# Designing an antibody against an Acaryochloris DUF2808 protein

The target is a DUF2808 domain-containing protein from Acaryochloris, possibly just one domain of it: MTTEVKSGVAMAVKARIFGSLVASLAAFVPSATQAVQLADGTVHFVGVPRLLQARTTNKDAGDFGATYYFTLSVPDDAGEPLQRVMFEQREGLNRVKFLPQRTRAFADQRRRQPVIPSDVQIDEQGRVSVWFDPPIAPGETLVVGLRPRRNPYTDGVYLFGVTAFPAGEKSQGQFLGFGRLHFYDNFRFHSAW

The starting binder is an antibody Fv: VH: QVQLQQSGTELMRPGASVKISCKAFGYDINYSAMNWMKQRPGQGLDWIGYIEPQVDTITNNRKFKGKATLTVDRSSSTAYMELSSLTSEDSAVYYCARQDPTRLIDDYWGQGTLVTVSA VL: DIVLTQSPTYLAVSLGQRATISCRASESVDLLGISKLHWYQQKPGQPPKLLIYRASNLESGIPARFSGSGSRTDFTLTINPVETDDVATYYCQQSLNLKSTFGSGTKLEIK

Structure prediction before any mutation:
Amino acid sequence: MTTEVKSGVAMAVKARIFGSLVASLAAFVPSATQAVQLADGTVHFVGVPRLLQARTTNKDAGDFGATYYFTLSVPDDAGEPLQRVMFEQREGLNRVKFLPQRTRAFADQRRRQPVIPSDVQIDEQGRVSVWFDPPIAPGETLVVGLRPRRNPYTDGVYLFGVTAFPAGEKSQGQFLGFGRLHFYDNFRFHSAW
Amino acid sequence: QVQLQQSGTELMRPGASVKISCKAFGYDINYSAMNWMKQRPGQGLDWIGYIEPQVDTITNNRKFKGKATLTVDRSSSTAYMELSSLTSEDSAVYYCARQDPTRLIDDYWGQGTLVTVSA
Amino acid sequence: DIVLTQSPTYLAVSLGQRATISCRASESVDLLGISKLHWYQQKPGQPPKLLIYRASNLESGIPARFSGSGSRTDFTLTINPVETDDVATYYCQQSLNLKSTFGSGTKLEIK
């Protein structure tokens, strides 16, 4: 009984250190080796996330109660989980202001499983950053819902630049393109139909 | 071993400006946000501002607008804070602190820089 | 600005006993169910040192006799048992919306 316990503890410690070939590789990497660590130590996605869709639940200029949904894929071969998404309004005649406390996120579009952001911050330029801890795993579809205080007053096209950041200390942001939203005045008989 | 090394004590006269440095070791300053704090002797901490170099974000506490200017020299991994139009109320210890990029908390602080403004 | 009120301002505790420090926020510091409230220890001549983050998470390397609790507006730092190394000033910090504020501090002394 005593001998078995001592032997088990020693074996367990050594087995945990080398519990797999990953532990041998993880003698310098406790997790899988990142395939896109550049010479300067920056961390990049291998398979770049994609901005699949941007939509609003309400297209009426000046209206309240909208949510702007941005759908991103984190591909199976991303190599890194997604830690942060940043949204920046780059076009539009009015600046949209967001409510960070109303931010929503979902994984797996089919099931719409809630994901709680670990933080949401809006900088002085009005850029919205949404963090995930734990980060979003490769192979997920992430939907981020931003809540504007109200829709822009001026009808027209509004472009939101979307940037994704991998997990890690030297995580390099990757611009994914623009989410395009259209807003219409009340005289156009849109979306209300 | 993340470490922040700040510049030394500054003895200043009213109306002058001073520039405090904060050199980062053990990480790349371009990929983490940095906060700056003020602490007057025997008193609590005041947040001055925040700088995130990668995304060119600077946010200042309204209390320090026009007083403090935050910059980064990316090539030397050094952050700076400049205090302008010094008064005796600016006499304090000033700290830089790294914001952990995952948890968004101030996990490593510089040793502090004492600024004394004598009339 | 969110005002953080700490109590007591001064706290004297016998070795081996429990110390309890309160931090009350003028409005909720929670975002999406996560408290943006952190605790620091500062000894004379040193910068603040992180103890507890997000109300209740113990920072790596901090002894388990430190613990935090609370949410929204009412938070508590507990030191049990108090040791001589714990003589310091303790601050709470909120970090909501990139606009940090700090409590006024609680100075802990040994009786």
């Amino acid at each position: 009984m005593t001998t078995e316990v001592k032997s088990g503890v020693a074996m367990a410690v050594k087995a945990r250190i080398f519990g797999s070939l990953v532990a041998s590789l993880a003698a310098f990497v406790p997790s899988a080796t990142q395939a896109v660590q550049l010479a300067d130590g920056t961390v990049h996605f291998v398979g770049v996330p994609r901005l699949l869709q941007a939509r609003t639940t309400n297209k009426d200029a000046g209206d309240f109660g909208a949510t702007y949904y941005f759908t991103l894929s984190v591909p199976d071969d991303a190599g890194e989980p997604l830690q942060r998404v940043m949204f920046e309004q780059r076009e539009g005649l009015n600046r949209v202001k967001f409510l960070p406390q109303r931010t929503r996120a979902f994984a797996d579009q089919r099931r719409r499983q809630p994901v709680i952001p670990s933080d949401v911050q809006i900088d002085e330029q009005g850029r919205v950053s949404v963090w995930f801890d734990p980060p979003i795993a490769p192979g997920e579809t992430l939907v981020v819902g931003l809540r504007p205080r109200r829709n822009p007053y001026t009808d027209g096209v509004y472009l939101f630049g979307v940037t994704a950041f991998p997990a890690g200390e030297k995580s390099q942001g990757q611009f994914l393109g623009f989410g395009r939203l259209h807003f219409y005045d009340n005289f156009r008989f849109h979306s209300a139909w | 071993q993340v470490q922040l090394q700040q510049s030394g004590t500054e003895l200043m006269r009213p109306g002058a400006s001073v520039k405090i440095s904060c050199k980062a070791f053990g990480y790349d300053i371009n990929y983490s946000a940095m906060n700056w704090m003020k602490q007057r002797p025997g008193q609590g901490l005041d947040w001055i501002g925040y700088i995130e170099p990668q995304v060119d974000t600077i946010t200042n506490n309204r209390k320090f607008k026009g007083k403090a200017t935050l910059t980064v020299d990316r090539s030397s991994s050094t952050a700076y804070m400049e205090l302008s139009s010094l008064t005796s109320e600016d006499s304090a210890v000033y700290y830089c602190a790294r914001q952990d990029p995952t948890r968004l908390i101030d996990d490593y602080w510089g040793q502090g820089t004492l600024v004394t403004v004598s009339a | 600005d969110i005002v953080l009120t700490q109590s007591p301002t001064y706290l004297a505790v016998s070795l081996g006993q429990r110390a309890t420090i309160s931090c009350r926020a003028s409005e909720s510091v929670d975002l999406l169910g996560i408290s943006k409230l952190h605790w620091y220890q500062q000894k004379p001549g040193q910068p603040p040192k992180l103890l507890i983050y997000r109300a209740s998470n113990l920072e790596s390397g901090i002894p388990a006799r430190f613990s935090g609790s609370g949410s929204r507006t009412d938070f508590t730092l507990t030191i049990n048992p108090v040791e001589t190394d714990d003589v310091a000033t303790y601050y709470c910090q909120q970090s909501l919306n990139l606009k940090s504020t700090f409590g006024s501090g609680t100075k802990l002394e040994i009786k």

The site spans target strands carrying Q83, R84, M86, S118–D123, R127, W131 and F165, with loops around Q101, D133 and E169–G173. Antibody residues are marked VH or VL, unmarked residues belong to the target, and numbering is sequential along each chain.

Every structure and binding outcome here comes from prediction, with nothing measured. Each trial mutates the running best, initially the starting Fv, and is compared with it.

## The heavy-chain loops

What happens with VH Y31W, R103K and L104D? Predicted affinity falls. In CDR-H1, VH W31 still lies against T42 and K170 but lacks the tyrosine's hydrogen bond to Q172. In CDR-H3, VH K103 gives up a marginal contact with D133, while VH D104 loses the leucine's packing on W131 and sits beside D119. Repulsion between those two acids is a plausible cost.

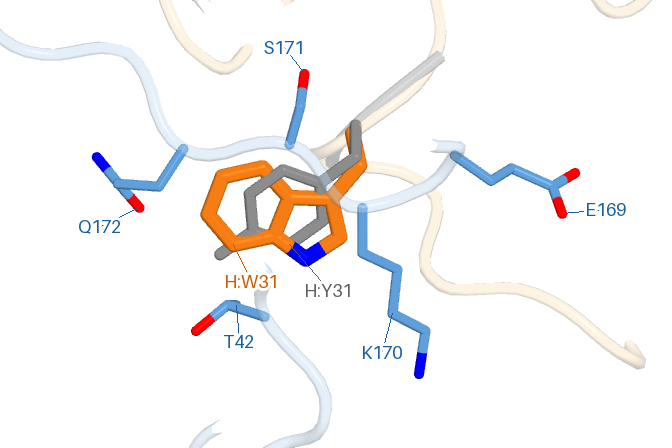
VH Y31W near T42 and E169–Q172, with the old side chain gray, the new one orange and target residues blue. Only one of the repeated predictions is pictured each time, with dashes for its possible hydrogen bonds; the text goes by what most predictions agree on, which may be fewer bonds.

How do VH Y31D, V55T and L104E fare? Computed binding goes down sharply, and the antibody cannot be placed reliably. VH V55, in CDR-H2, originally rests on M86 and F165, a nonpolar patch that may suit threonine less well. VH E104 could again bring an acid near D119, but without a dependable structure these remain guesses.

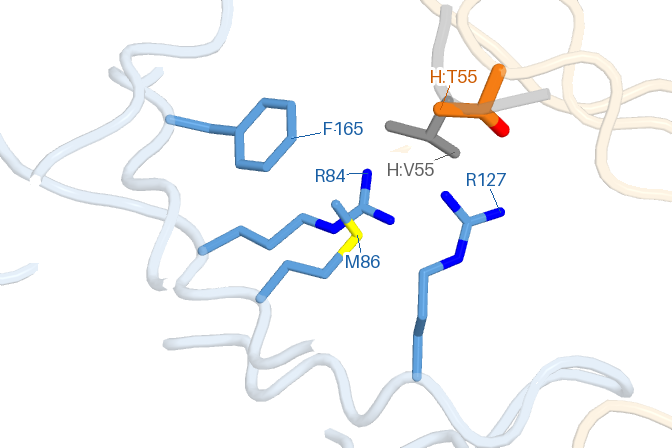
VH V55T, laid onto the earlier pose, near R84, M86, R127 and F165.

What about VH I58L and T59P? This CDR-H2 pair is predicted to be very harmful and leaves the binding pose uncertain. VH T59 had packed against E124, which VH I58 only grazed. Such modest contacts hardly explain the loss, though proline may distort the backbone.

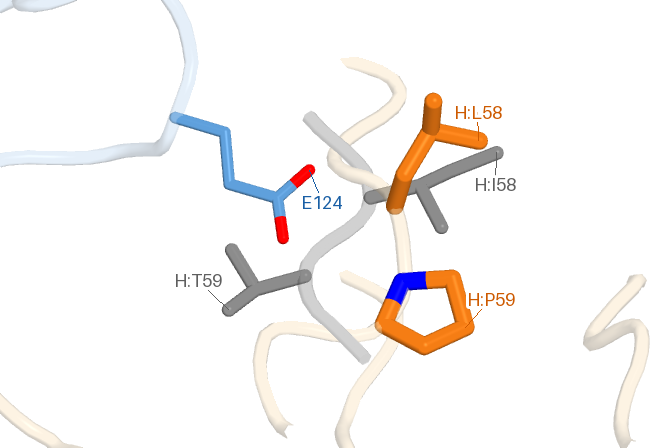
VH T59P and I58L near E124.

Where do VH E52D, VH Q54E and VL K36D lead? The variant scores far below the running best, with no trustworthy pose. Beforehand, VH E52 pairs with R84, VH Q54 hydrogen-bonds to the S171–G173 loop, and VL K36 pairs with D119. The mutations shorten the first side chain, remove the second's hydrogen-bond donor and reverse the third's charge, any of which could matter.

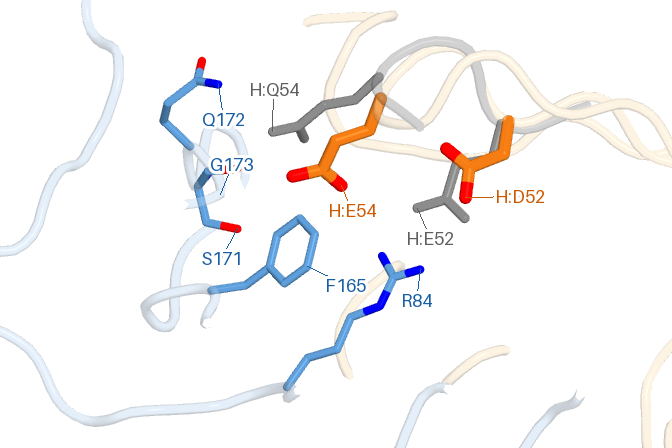
VH Q54E and E52D, laid onto the earlier pose, near R84, F165 and S171–G173.

What do VH T57I and T102P do? Predicted affinity rises, and both are carried forward. VH I57 keeps packing against D123 but gives up threonine's hydrogen bonds to D123 and R127, while the VH D56 backbone now bonds to R127. VH P102 trades a hydrogen bond to Q83 for light contact with Q83 and D133, and VH R98 loses its salt bridge to E169. These contacts do not readily explain the gain, though proline may steady CDR-H3.

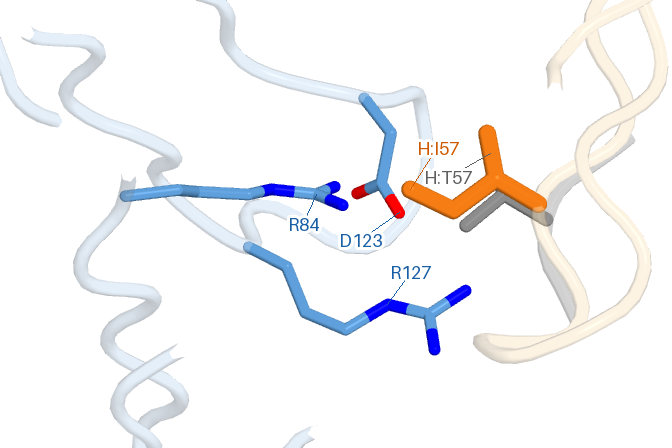
VH T57I near R84, D123 and R127.

## CDR-L3 and CDR-H1

What follows from VH I29V, VH D106L and VL L98Y? Computed binding goes up, so all three join the running best. Neither VH position touches the target steadily, before or after. In CDR-L3, VL Y98 retains the leucine's contacts with Q121 and D123 and adds I122. The broad ring may cover this strand better, although indirect effects of the other mutations cannot be excluded.

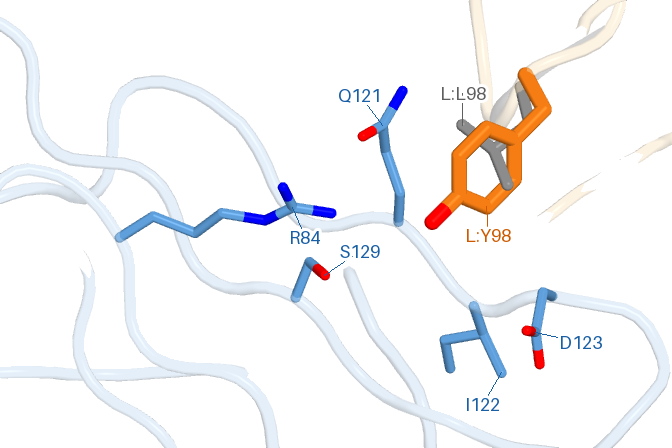
VL L98Y near R84, Q121–D123 and S129.

How does the design respond to VH D28A and Y31N? The pair is predicted to be harmless but no improvement, so it is not kept. VH A28 loses a salt bridge to K170, and VH N31 leaves T42 and K170, merely brushing S171. VH Q54 gains packing on Q172. Either that compensates or these CDR-H1 contacts contribute little.

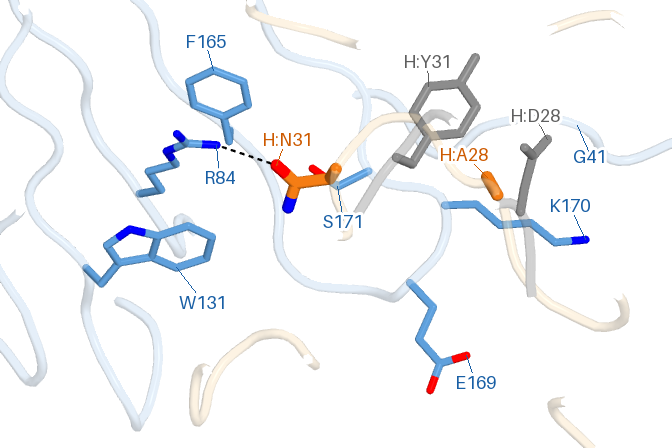
VH Y31N and D28A near G41, F165 and E169–S171.

## CDR-L1 and its neighbors

What comes of VH Y31W with VL L32V and Y98T? Predicted affinity falls steeply. VH W31 keeps T42 and K170 and adds S171. In CDR-L1, VL V32 shifts from Q101 and P117 to I116, while in CDR-L3, VL T98 holds only Q121. The smaller side chains may let the light chain slip, as its neighboring contacts also rearrange.

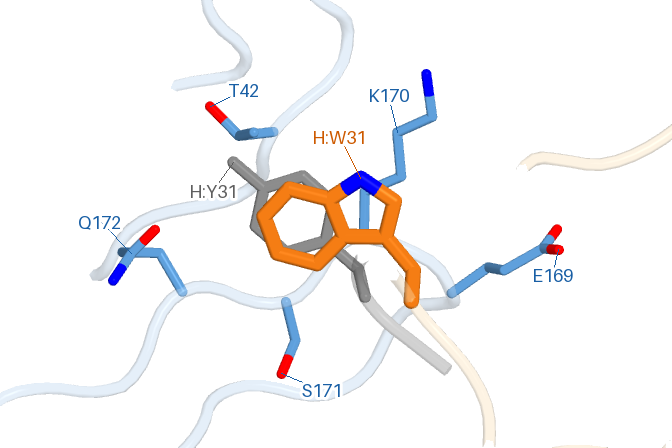
VH Y31W near T42 and E169–Q172.

And VH Y31T with VL L31I and L32P? These are predicted to be strongly harmful. VH T31 loses T42 but hydrogen-bonds to the E169 backbone. VL I31 retains D119 while losing P100, Q101 and V120, and VL P32 loses P117. The hydrogen bonds from VL K36 and N97 to the target backbone also disappear. Leucine's shape and reach seem to suit this surface better.

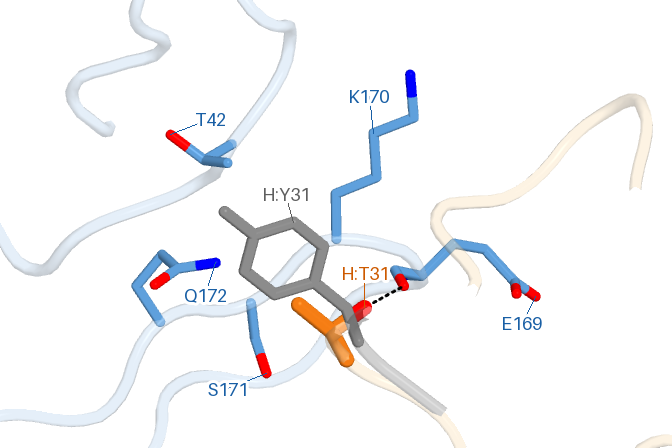
VH Y31T near T42 and E169–Q172.

What is the effect of VH D56T with VL L32G and I34V? Computed binding goes down a long way. VH T56 preserves the backbone hydrogen bond to R127. VL G32, having no side chain, loses Q101 and P117, and VL V34 only skims S118, where isoleucine packed. Thinner CDR-L1 packing is a likely cause: all three replacements of VL L32 accompany large losses, though none is tested alone.

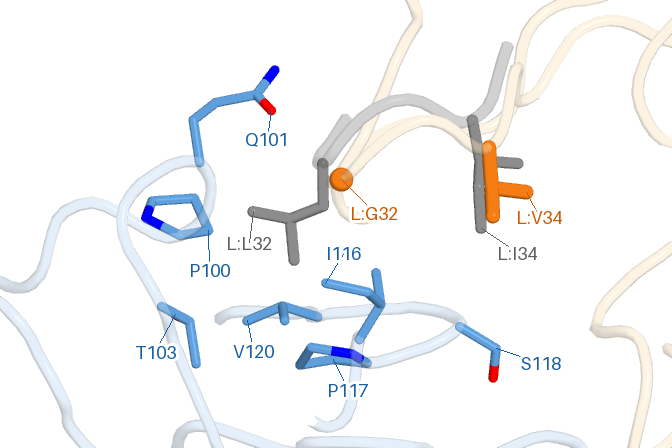
VL L32G and I34V near P100, Q101, T103 and I116–S118.

How do VH Y27I, VL K36R and VL L96E compare? They score above the running best and are adopted. VL R36 keeps the salt bridge to D119, though not lysine's packing or its hydrogen bond to the S118 backbone. VH I27 grazes E169 as tyrosine did, and VL position 96 still has no steady contact. Elsewhere, VL Y98 gains a hydrogen bond to S129. That bond or arginine's broader charged group may help, but no single mutation can be credited.

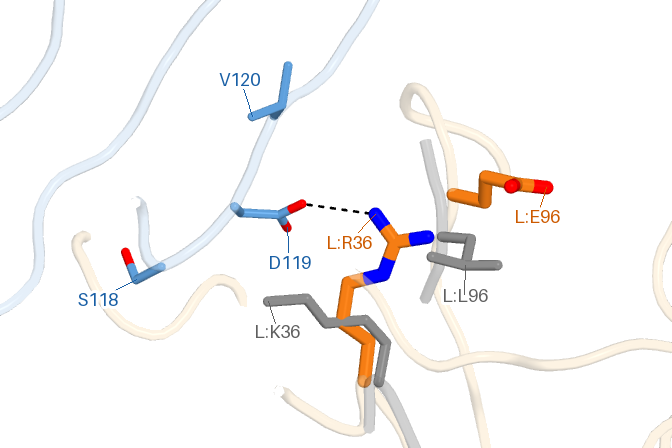
VL K36R and L96E near S118, D119 and V120.

## Around K170, R84 and D133

What happens under VH D28N and E52G? Predicted affinity falls markedly. The salt bridges from VH D28 to K170 and VH E52 to R84 both vanish. VH Y31 also loses its hydrogen bond to Q172, and VH Q54 its bonds to the S171 and G173 backbone. Since VH D28A was tolerated in an earlier combination, VH E52G is the stronger suspect.

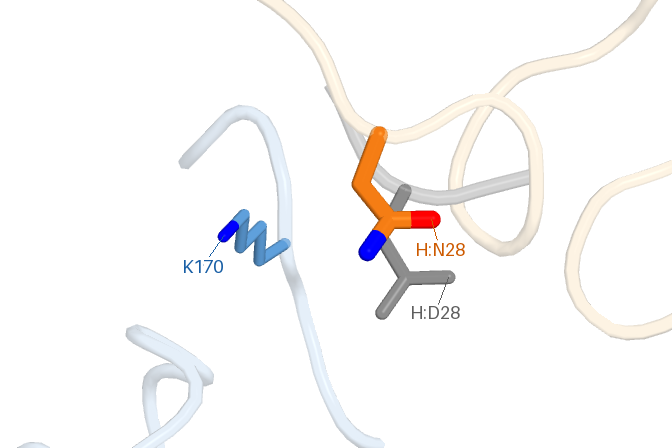
VH D28N near K170.

What about VH P102R with VL E96Y and Y98I? The combination is predicted to be harmful. VH R102 forms a salt bridge with D133 but leaves Q83, and neighboring VH P101 loses its packing on W131. VL I98 gives up I122 and the hydrogen bond to S129, while VL Y96 makes no steady contact. The new charge pair apparently cannot offset these losses.

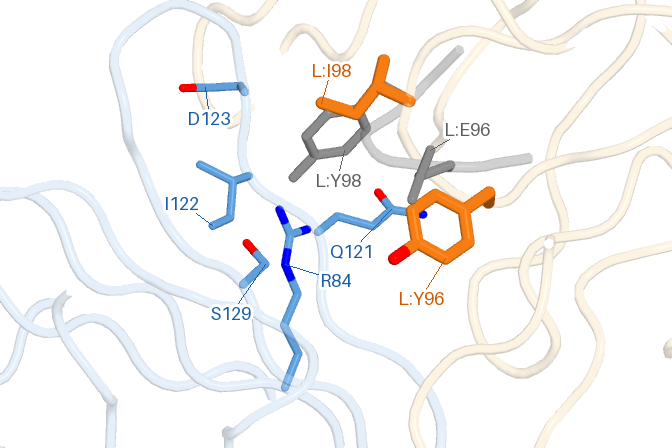
VL Y98I and E96Y near R84, Q121–D123 and S129.

Where do VH V55L, D56R and P102D leave the design? It scores well below the running best, and its placement becomes unreliable. VH L55 might crowd M86 and F165, VH R56 could bring positive charge near R127, and VH D102 could face the acidic D133. These possibilities rest on the earlier structure alone.

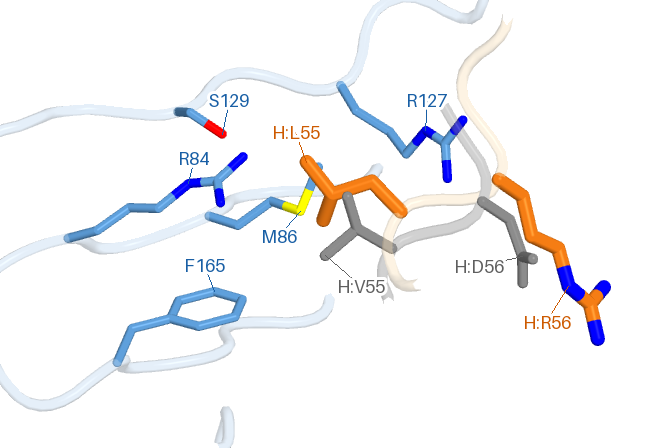
VH V55L and D56R, laid onto the earlier pose, near R84, M86, R127, S129 and F165.

What results from VH I27Y, VH P102R and VL N97S? Computed binding goes down. The restored VH Y27 has no steady contact, and VL S97 swaps asparagine's packing and hydrogen bond at I122 for a backbone bond to Q121. VH R102 again pairs with D133 while VH P101 loses W131. This repeat suggests that proline at VH 102 helps hold CDR-H3 against the target.

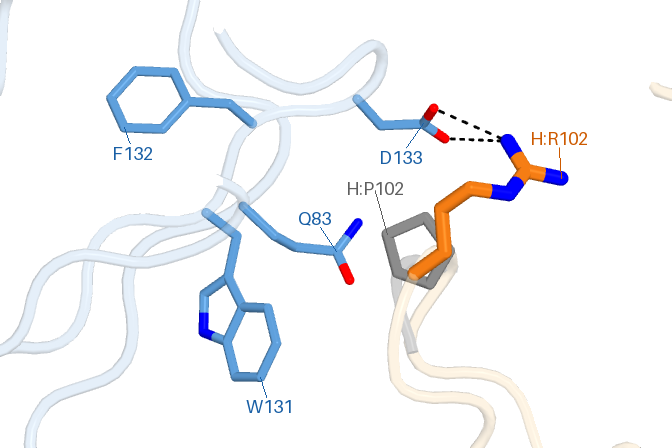
VH P102R near Q83, W131, F132 and D133.

## What this target wants

The best design overall carries VH Y27I, I29V, T57I, T102P and D106L with VL K36R, L96E and L98Y. It has a confidently modelled interface and predicted binding far above the starting Fv's.

Its sequence is: VH: QVQLQQSGTELMRPGASVKISCKAFGIDVNYSAMNWMKQRPGQGLDWIGYIEPQVDIITNNRKFKGKATLTVDRSSSTAYMELSSLTSEDSAVYYCARQDPPRLILDYWGQGTLVTVSA VL: DIVLTQSPTYLAVSLGQRATISCRASESVDLLGISRLHWYQQKPGQPPKLLIYRASNLESGIPARFSGSGSRTDFTLTINPVETDDVATYYCQQSENYKSTFGSGTKLEIK

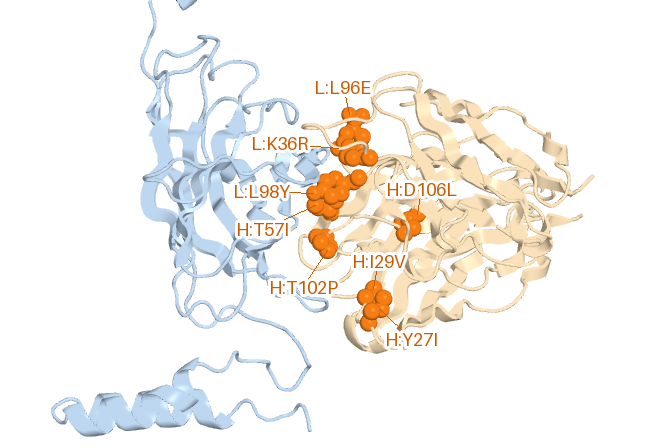
The final complex, with the target pale blue, the binder pale orange and side chains that differ from the start as orange spheres.

The predictions favor complementary charges: glutamate at VH 52 for R84, and a basic residue at VL 36 for D119, with arginine in the best design. They also favor glutamine at VH 54 to hydrogen-bond with the S171–G173 loop. The CDR-H1 contacts with K170 appear more dispensable.

For packing, the preferred residues are valine at VH 55 on M86 and F165, isoleucine at VH 57 on D123, and prolines at VH 101 and 102 with leucine at VH 104 around W131. On the light chain, they are leucines at VL 31 and 32 with isoleucine at VL 34 across Q101 and P117–V120, and tyrosine at VL 98 along Q121–D123.

Because mutations come in groups, each preference is an inference. The predictions argue against acids near D119, smaller side chains at VL 32 or 98, proline at VH 59, and charge at VH 102, even when it adds a salt bridge.